# Shaping a minibinder against TsaE

The target is the tRNA threonylcarbamoyladenosine biosynthesis protein TsaE from Planctomycetota, possibly a single domain of it: MNELTIDAVDLPRLTGLAEALVQTMPRQLVIGMVGTLGAGKTTMTQQIAAALGLDPAEVTSPTFNLLSSYRGAQRGQSIELHHLDAYRLADEDEFLELGVEELFEAENSWVIIEWADRVAAVMPPATLWIELDLHSGAMGDGSTEPDAPARLVTMRTDDFDLGQALDELQA

The starting binder has 72 residues: SRNQFFLNFAKQLAARVAEQDGLEVGEIRPRRFSDDGDVYLILNLVEDRAVAVAVVRQEGPNRLRLRILPPQ

Predicted structure:
Amino acid sequence: MNELTIDAVDLPRLTGLAEALVQTMPRQLVIGMVGTLGAGKTTMTQQIAAALGLDPAEVTSPTFNLLSSYRGAQRGQSIELHHLDAYRLADEDEFLELGVEELFEAENSWVIIEWADRVAAVMPPATLWIELDLHSGAMGDGSTEPDAPARLVTMRTDDFDLGQALDELQA
Amino acid sequence: SRNQFFLNFAKQLAARVAEQDGLEVGEIRPRRFSDDGDVYLILNLVEDRAVAVAVVRQEGPNRLRLRILPPQ
Repeated sequence: MNELTIDAVDLPRLTGLAEALVQTMPRQLVIGMVGTLGAGKTTMTQQIAAALGLDPAEVTSPTFNLLSSYRGAQRGQSIELHHLDAYRLADEDEFLELGVEELFEAENSWVIIEWADRVAAVMPPATLWIELDLHSGAMGDGSTEPDAPARLVTMRTDDFDLGQALDELQA
Repeated sequence: SRNQFFLNFAKQLAARVAEQDGLEVGEIRPRRFSDDGDVYLILNLVEDRAVAVAVVRQEGPNRLRLRILPPQ
């Protein structure tokens, strides 16, 4: 599991993060959103939707259906966005009954699952895990910033070789 | 390759940060300035100025930390 930690992400930087993800990530992607209430999971989902050309106000947690699907654009090409919220699911079986496994394998498809830690056992191995944490200790003891609340954003996946990526940056 | 996604992501994030801070986005160049292994993402500005917008540090074999630097 490779890990990238991004310090000091406030709301404007969260928008930039979502735009960078949409610009660079593959056209088939499963995102597991993790974090406490108020950490910004829904806001991040809405910013990703906006970067895909959707109206972020139309992208809300799917209360009744548990799954909402949209059509957007990534890098000028049509893409499906599937948004799920696992908060109210009783178990992994209820999640699988939504037909999510076909969505995980679909081409030109992004799947974003909020509260994805509740269904971690059935998430694909190639999931991009995004954890949002409001803890200001993200700066550690090396710097103290008294400003507005910031987030620590942690991205985890098996699809990144971060050691080699850093060496390539310096070549 | 999987490394391509991270490299492109880091550069795009740095570009978005620079735009939010009112900087003109030019070429983003990684540069190592210290023996501790820090790599700075440096944006060239107009008039041959250079500004670091982020720093990347390897914290383990499979762990990186990216810190977005405050505007200068």

The binder's first helix lies across a hydrophobic patch that includes target L4, I6, L17, A20, L21 and M155, bordered by the charged target R13 and E19. Its fourth strand pairs with the target backbone at E3, T5 and D7, while its sheet meets the target helix carrying L162 and L166.

All structures and outcomes here are model predictions, not experimental results. Each mutant changes the template, meaning the best binder so far.

## The hydrophobic patch and the paired strand

Q: What does F9Y do in the first helix?

A: Predicted affinity falls sharply. Binder F9 sits among target L4, I6, L17, A20, L21 and M155, whereas the mutant cannot be placed reliably. The likely cost is burying a hydroxyl among nonpolar side chains.

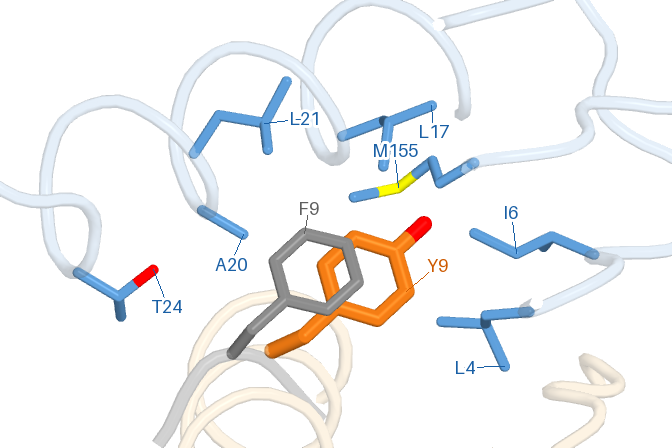
F9Y overlaid on the template pose near target L4, I6, L17 and M155, with the old side chain gray, the new orange and target residues blue. Each close-up shows one of several predicted models, with close polar atoms joined by dashes; the discussion ignores those that don't recur across predictions.

Q: How does F6V/L13F/V17A/I68D fare?

A: It ranks far worse, with no dependable pose. In the template, F6 touches target L4, L162 and A165, while L13, V17 and I68 together cover target I6, R13 and L17. Lost packing, crowding or the new charge could each be responsible.

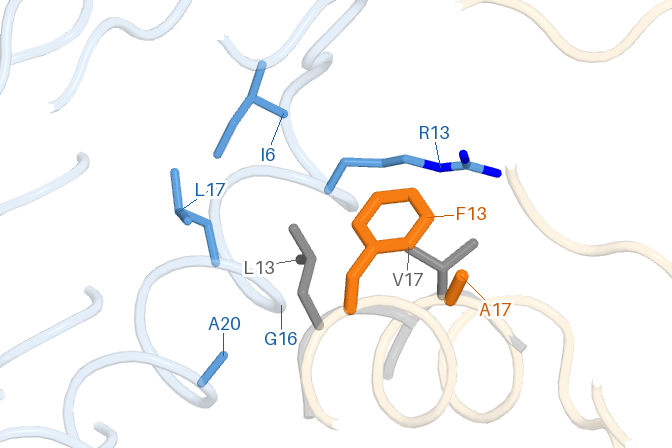
L13F and V17A overlaid on the template pose near target I6, R13 and L17.

Q: What follows from F5Y/N62D/L66F/I68V?

A: Computed binding goes down steeply. Binder Y5 gains contact with target M25 and F160, but D62 leaves target N2 and V68 leaves target I6. Binder F66 and R67 both lose hold of target D7. Strand pairing may be loosened, though no single change can be blamed.

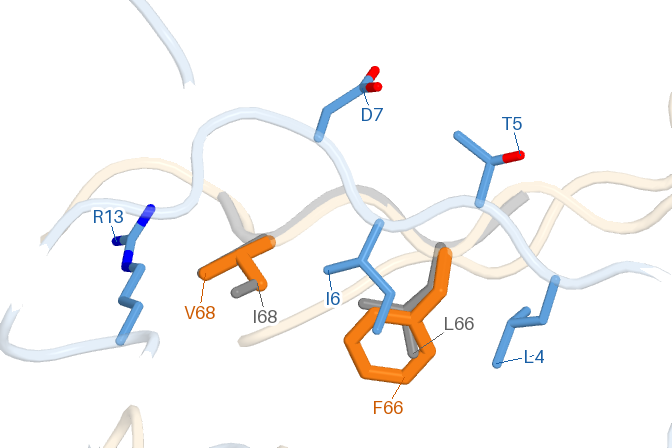
L66F and I68V beside target L4, T5, I6, D7 and R13.

Q: And L66S alone, in the fourth strand?

A: The predicted effect is strongly negative. Binder L66 hydrogen-bonds to the backbone of target T5 and D7 and rests against target I6; with serine, no convincing complex emerges. Serine can make the same backbone bonds, so hydrophobic bulk probably matters here.

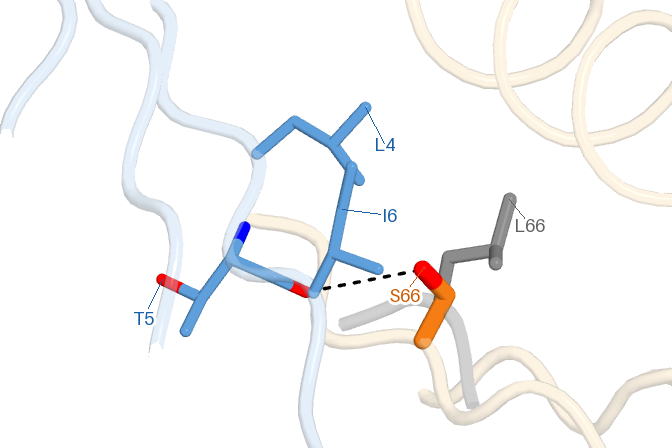
L66S beside target L4, T5 and I6.

## The helix flank and the rim

Q: What does Q12L/R16I/V17T/D21L do along the first helix?

A: The mutant is predicted to bind worse, in a different pose. Salt bridges to target E19 and R13 vanish, and binder I16 moves onto target L4, I6, L17 and M155. The added hydrophobic surface may draw the helix out of position.

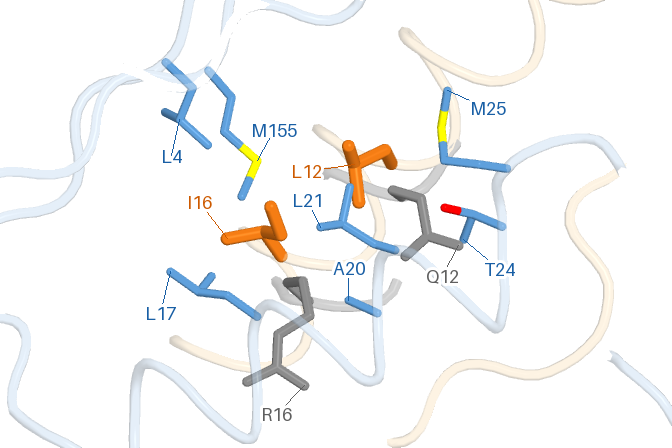
Q12L and R16I near target L4, L17, A20 and M155, with the old binder overlaid on the new pose.

Q: How does R2A/Q20E/L64F/R67H compare?

A: It ranks about the same, and the template stays. Binder A2 and E20 give up hydrogen bonds to target D158 and P12. In exchange, E20 pairs with target R13, F64 adds contact with target G163, and H67 hydrogen-bonds to target D7. Gains and losses may cancel.

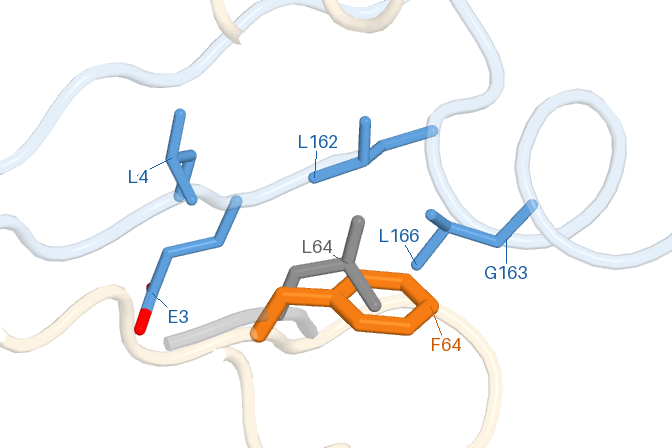
L64F beside target L162, G163 and L166.

Q: What comes of N3I/R32A/N62E/L69Q?

A: Predicted affinity falls a long way, and the placement becomes uncertain. In the template, N3 hydrogen-bonds to target Q164 and N62 to the backbone of target E3, while R32 and L69 only graze the target. The asparagines are plausible suspects, but neither is tested alone.

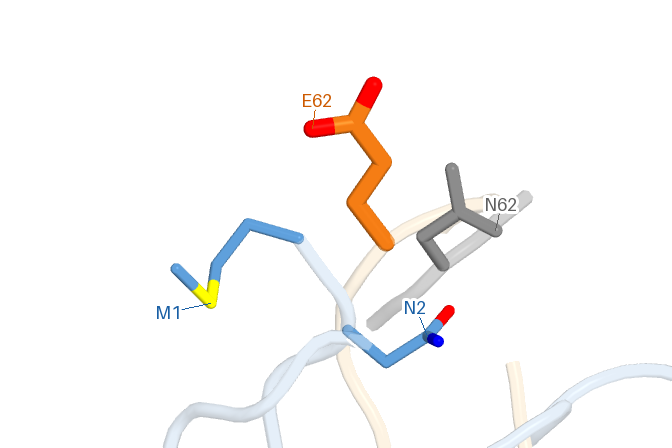
N62E overlaid on the template pose near target M1 and N2.

Q: What about L69W, in the loop after the fourth strand?

A: This mutant ranks worse. Either side chain only brushes target R13, and binder F6 gains contact with target F160. The contacts do not explain the loss.

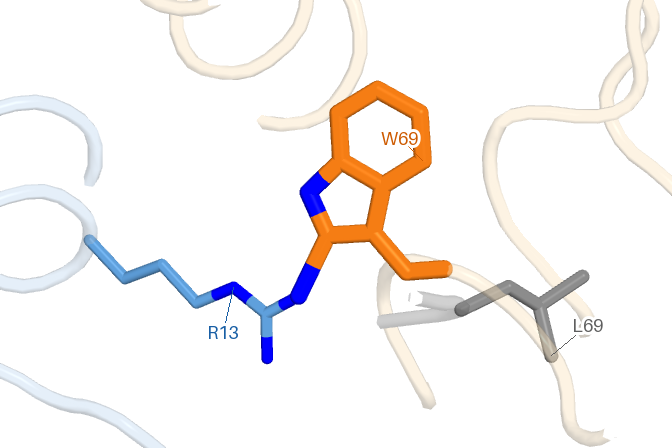
L69W beside target R13.

Q: What is the effect of Q12N in the first helix?

A: Computed binding goes down, although both amides touch target A20, Q23 and T24. Asparagine's shorter reach or poorer fit to a helix may be the cause.

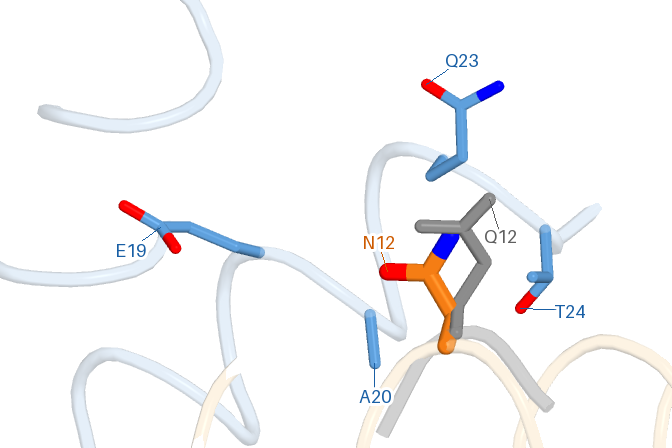
Q12N beside target A20, Q23 and T24.

## The fourth strand and the neighboring helix

Q: How does I68M fare in the fourth strand?

A: It is predicted to bind better and becomes the template. Binder M68 keeps contact with target R13 but loses target I6, while binder F5 picks up target F160. Flexible methionine may lie more comfortably along the arginine, though the contacts offer no clear explanation.

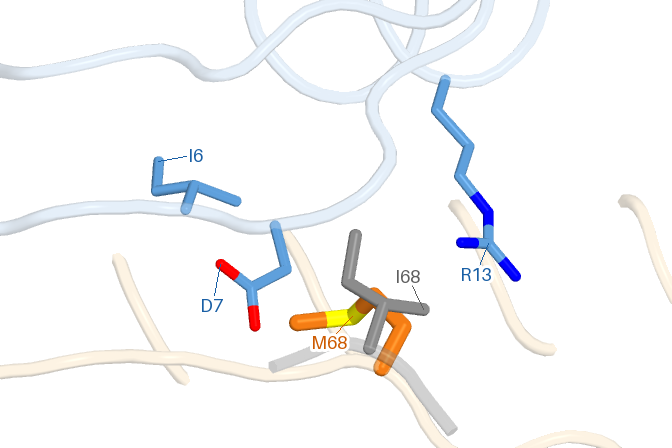
I68M beside target I6, D7 and R13.

Q: What happens with F5I/V17L/P30V/L66F?

A: Predicted affinity rises, and all four changes carry forward. Binder L17 reaches target G16 as well as R13, and F66 keeps its backbone bonds to target T5 and D7, unlike in the earlier L66F mutant. Binder I5 loses target F160, V30 loses target L169, and R16 loses its salt bridge to target E19. The gain cannot be assigned to one change.

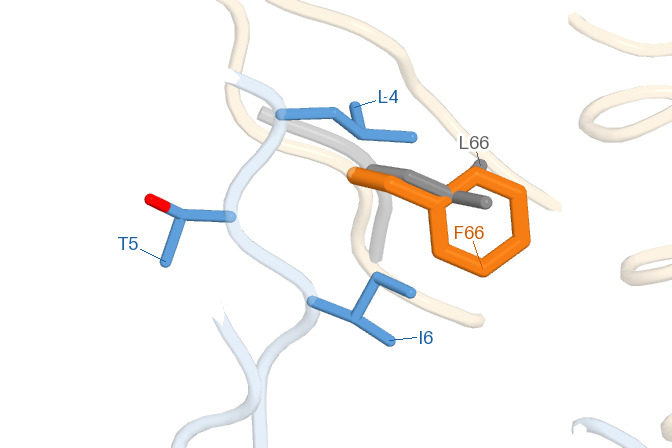
L66F beside target L4, T5 and I6.

Q: Where does R16I/L17F/Y40R/V46L rank?

A: Far worse, with no trustworthy pose. In the template, R16 and L17 together cover target R13, G16 and E19, Y40 meets target L166 and D167, and V46 makes no lasting contact. Disruption of either the helix face or the sheet could account for it.

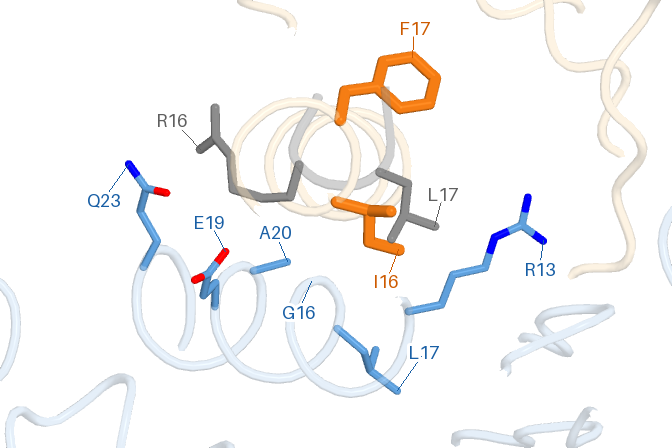
R16I and L17F overlaid on the template pose near target R13, G16 and E19.

Q: What does L64W do in the fourth strand?

A: Computed binding goes up, and W64 joins the template. It retains the backbone bonds to target E3 and T5 and contact with target L162 and G163, and adds target L166. The broad indole probably covers this helix more fully. Binder F64 reaches the same residues in an earlier mutant without net gain, but other changes obscure its effect.

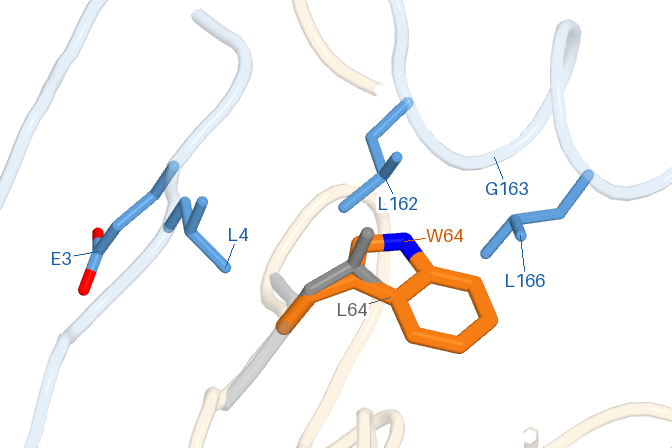
L64W beside target L162, G163 and L166.

## The polar border

Q: How does R16E/D21L/R32K/R65Y turn out?

A: The predicted effect is large and negative, leaving no reliable binding mode. In the template, R16 and R65 form salt bridges with target E19 and D7, R32 hydrogen-bonds to target Q170, and D21 skims target R13. Repulsion between binder E16 and target E19 may contribute, as may the lost pairing with target D7.

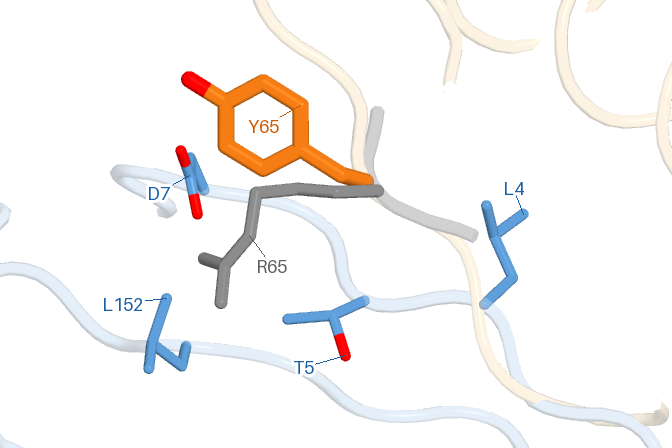
R65Y overlaid on the template pose near target T5, D7 and L152.

Q: And Q20F, late in the first helix?

A: It is predicted to bind far worse. Binder Q20 lies against target P12 and hydrogen-bonds to its backbone; the mutant finds no settled position. Phenylalanine cannot make that bond, but E20 also loses it in a mutant that holds level, so bulk or lost polarity may matter more.

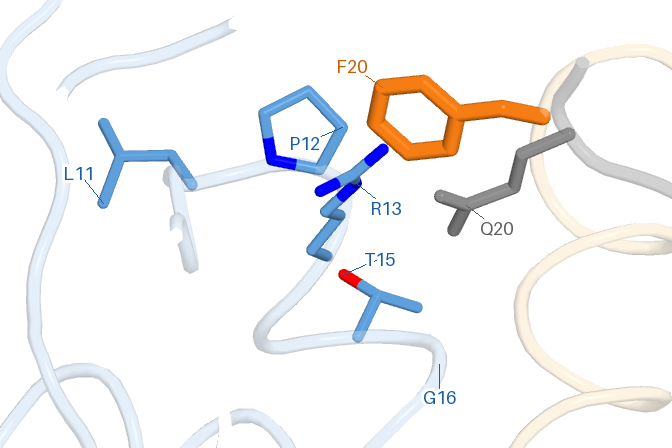
Q20F overlaid on the template pose near target P12, R13 and G16.

Q: What does R16K do in the same helix?

A: Predicted affinity is essentially unchanged, so the template keeps R16. Lysine still touches target G16 and E19 but lacks the salt bridge, while binder Q12 gains a hydrogen bond to target Q23. The bridge itself appears dispensable.

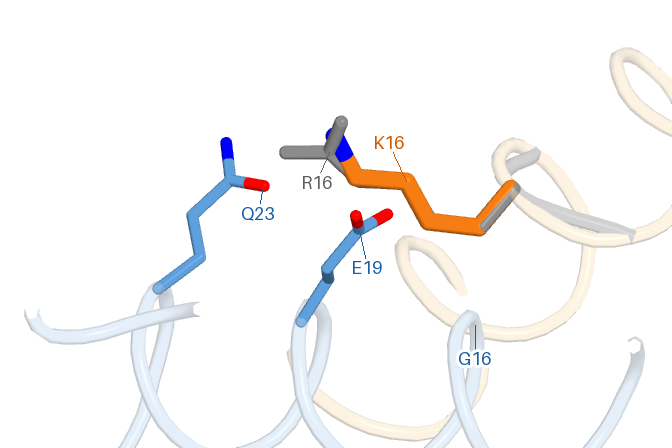
R16K beside target G16, E19 and Q23.

## The whole interface

The best design carries F5I/V17L/P30V/L64W/L66F/I68M and ranks far better than the start: SRNQIFLNFAKQLAARLAEQDGLEVGEIRVRRFSDDGDVYLILNLVEDRAVAVAVVRQEGPNRWRFRMLPPQ

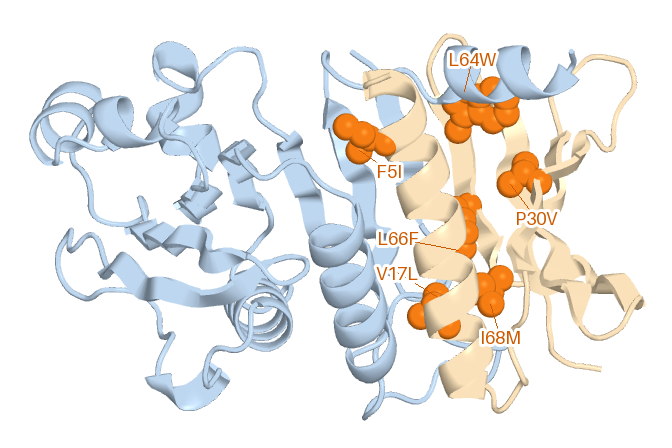
The final complex, with the target pale blue, the binder pale orange and side chains that differ from the start as orange spheres.

The predictions favor a binder helix with a nonpolar center, where F6, F9 and L13 cover the patch around target L4, I6, L17 and M155. Toward the border, they favor glutamine over asparagine at binder position 12, arginine or lysine at 16, and a polar side chain at 20.

They also favor a strand paired with target E3, T5 and D7. On the binder, that strand does best with tryptophan at 64 against the target helix, leucine or phenylalanine at 66 over target I6, and methionine at 68 beside target R13. Binder R65 keeps its salt bridge to target D7, although its value is not isolated.

The clearest things to avoid in the binder are a hydroxyl on the ring at 9, serine at 66 and phenylalanine at 20. Tryptophan at 69 is also disfavored, and every mutant that removes the positive charge at 16 ranks worse, though always alongside other changes.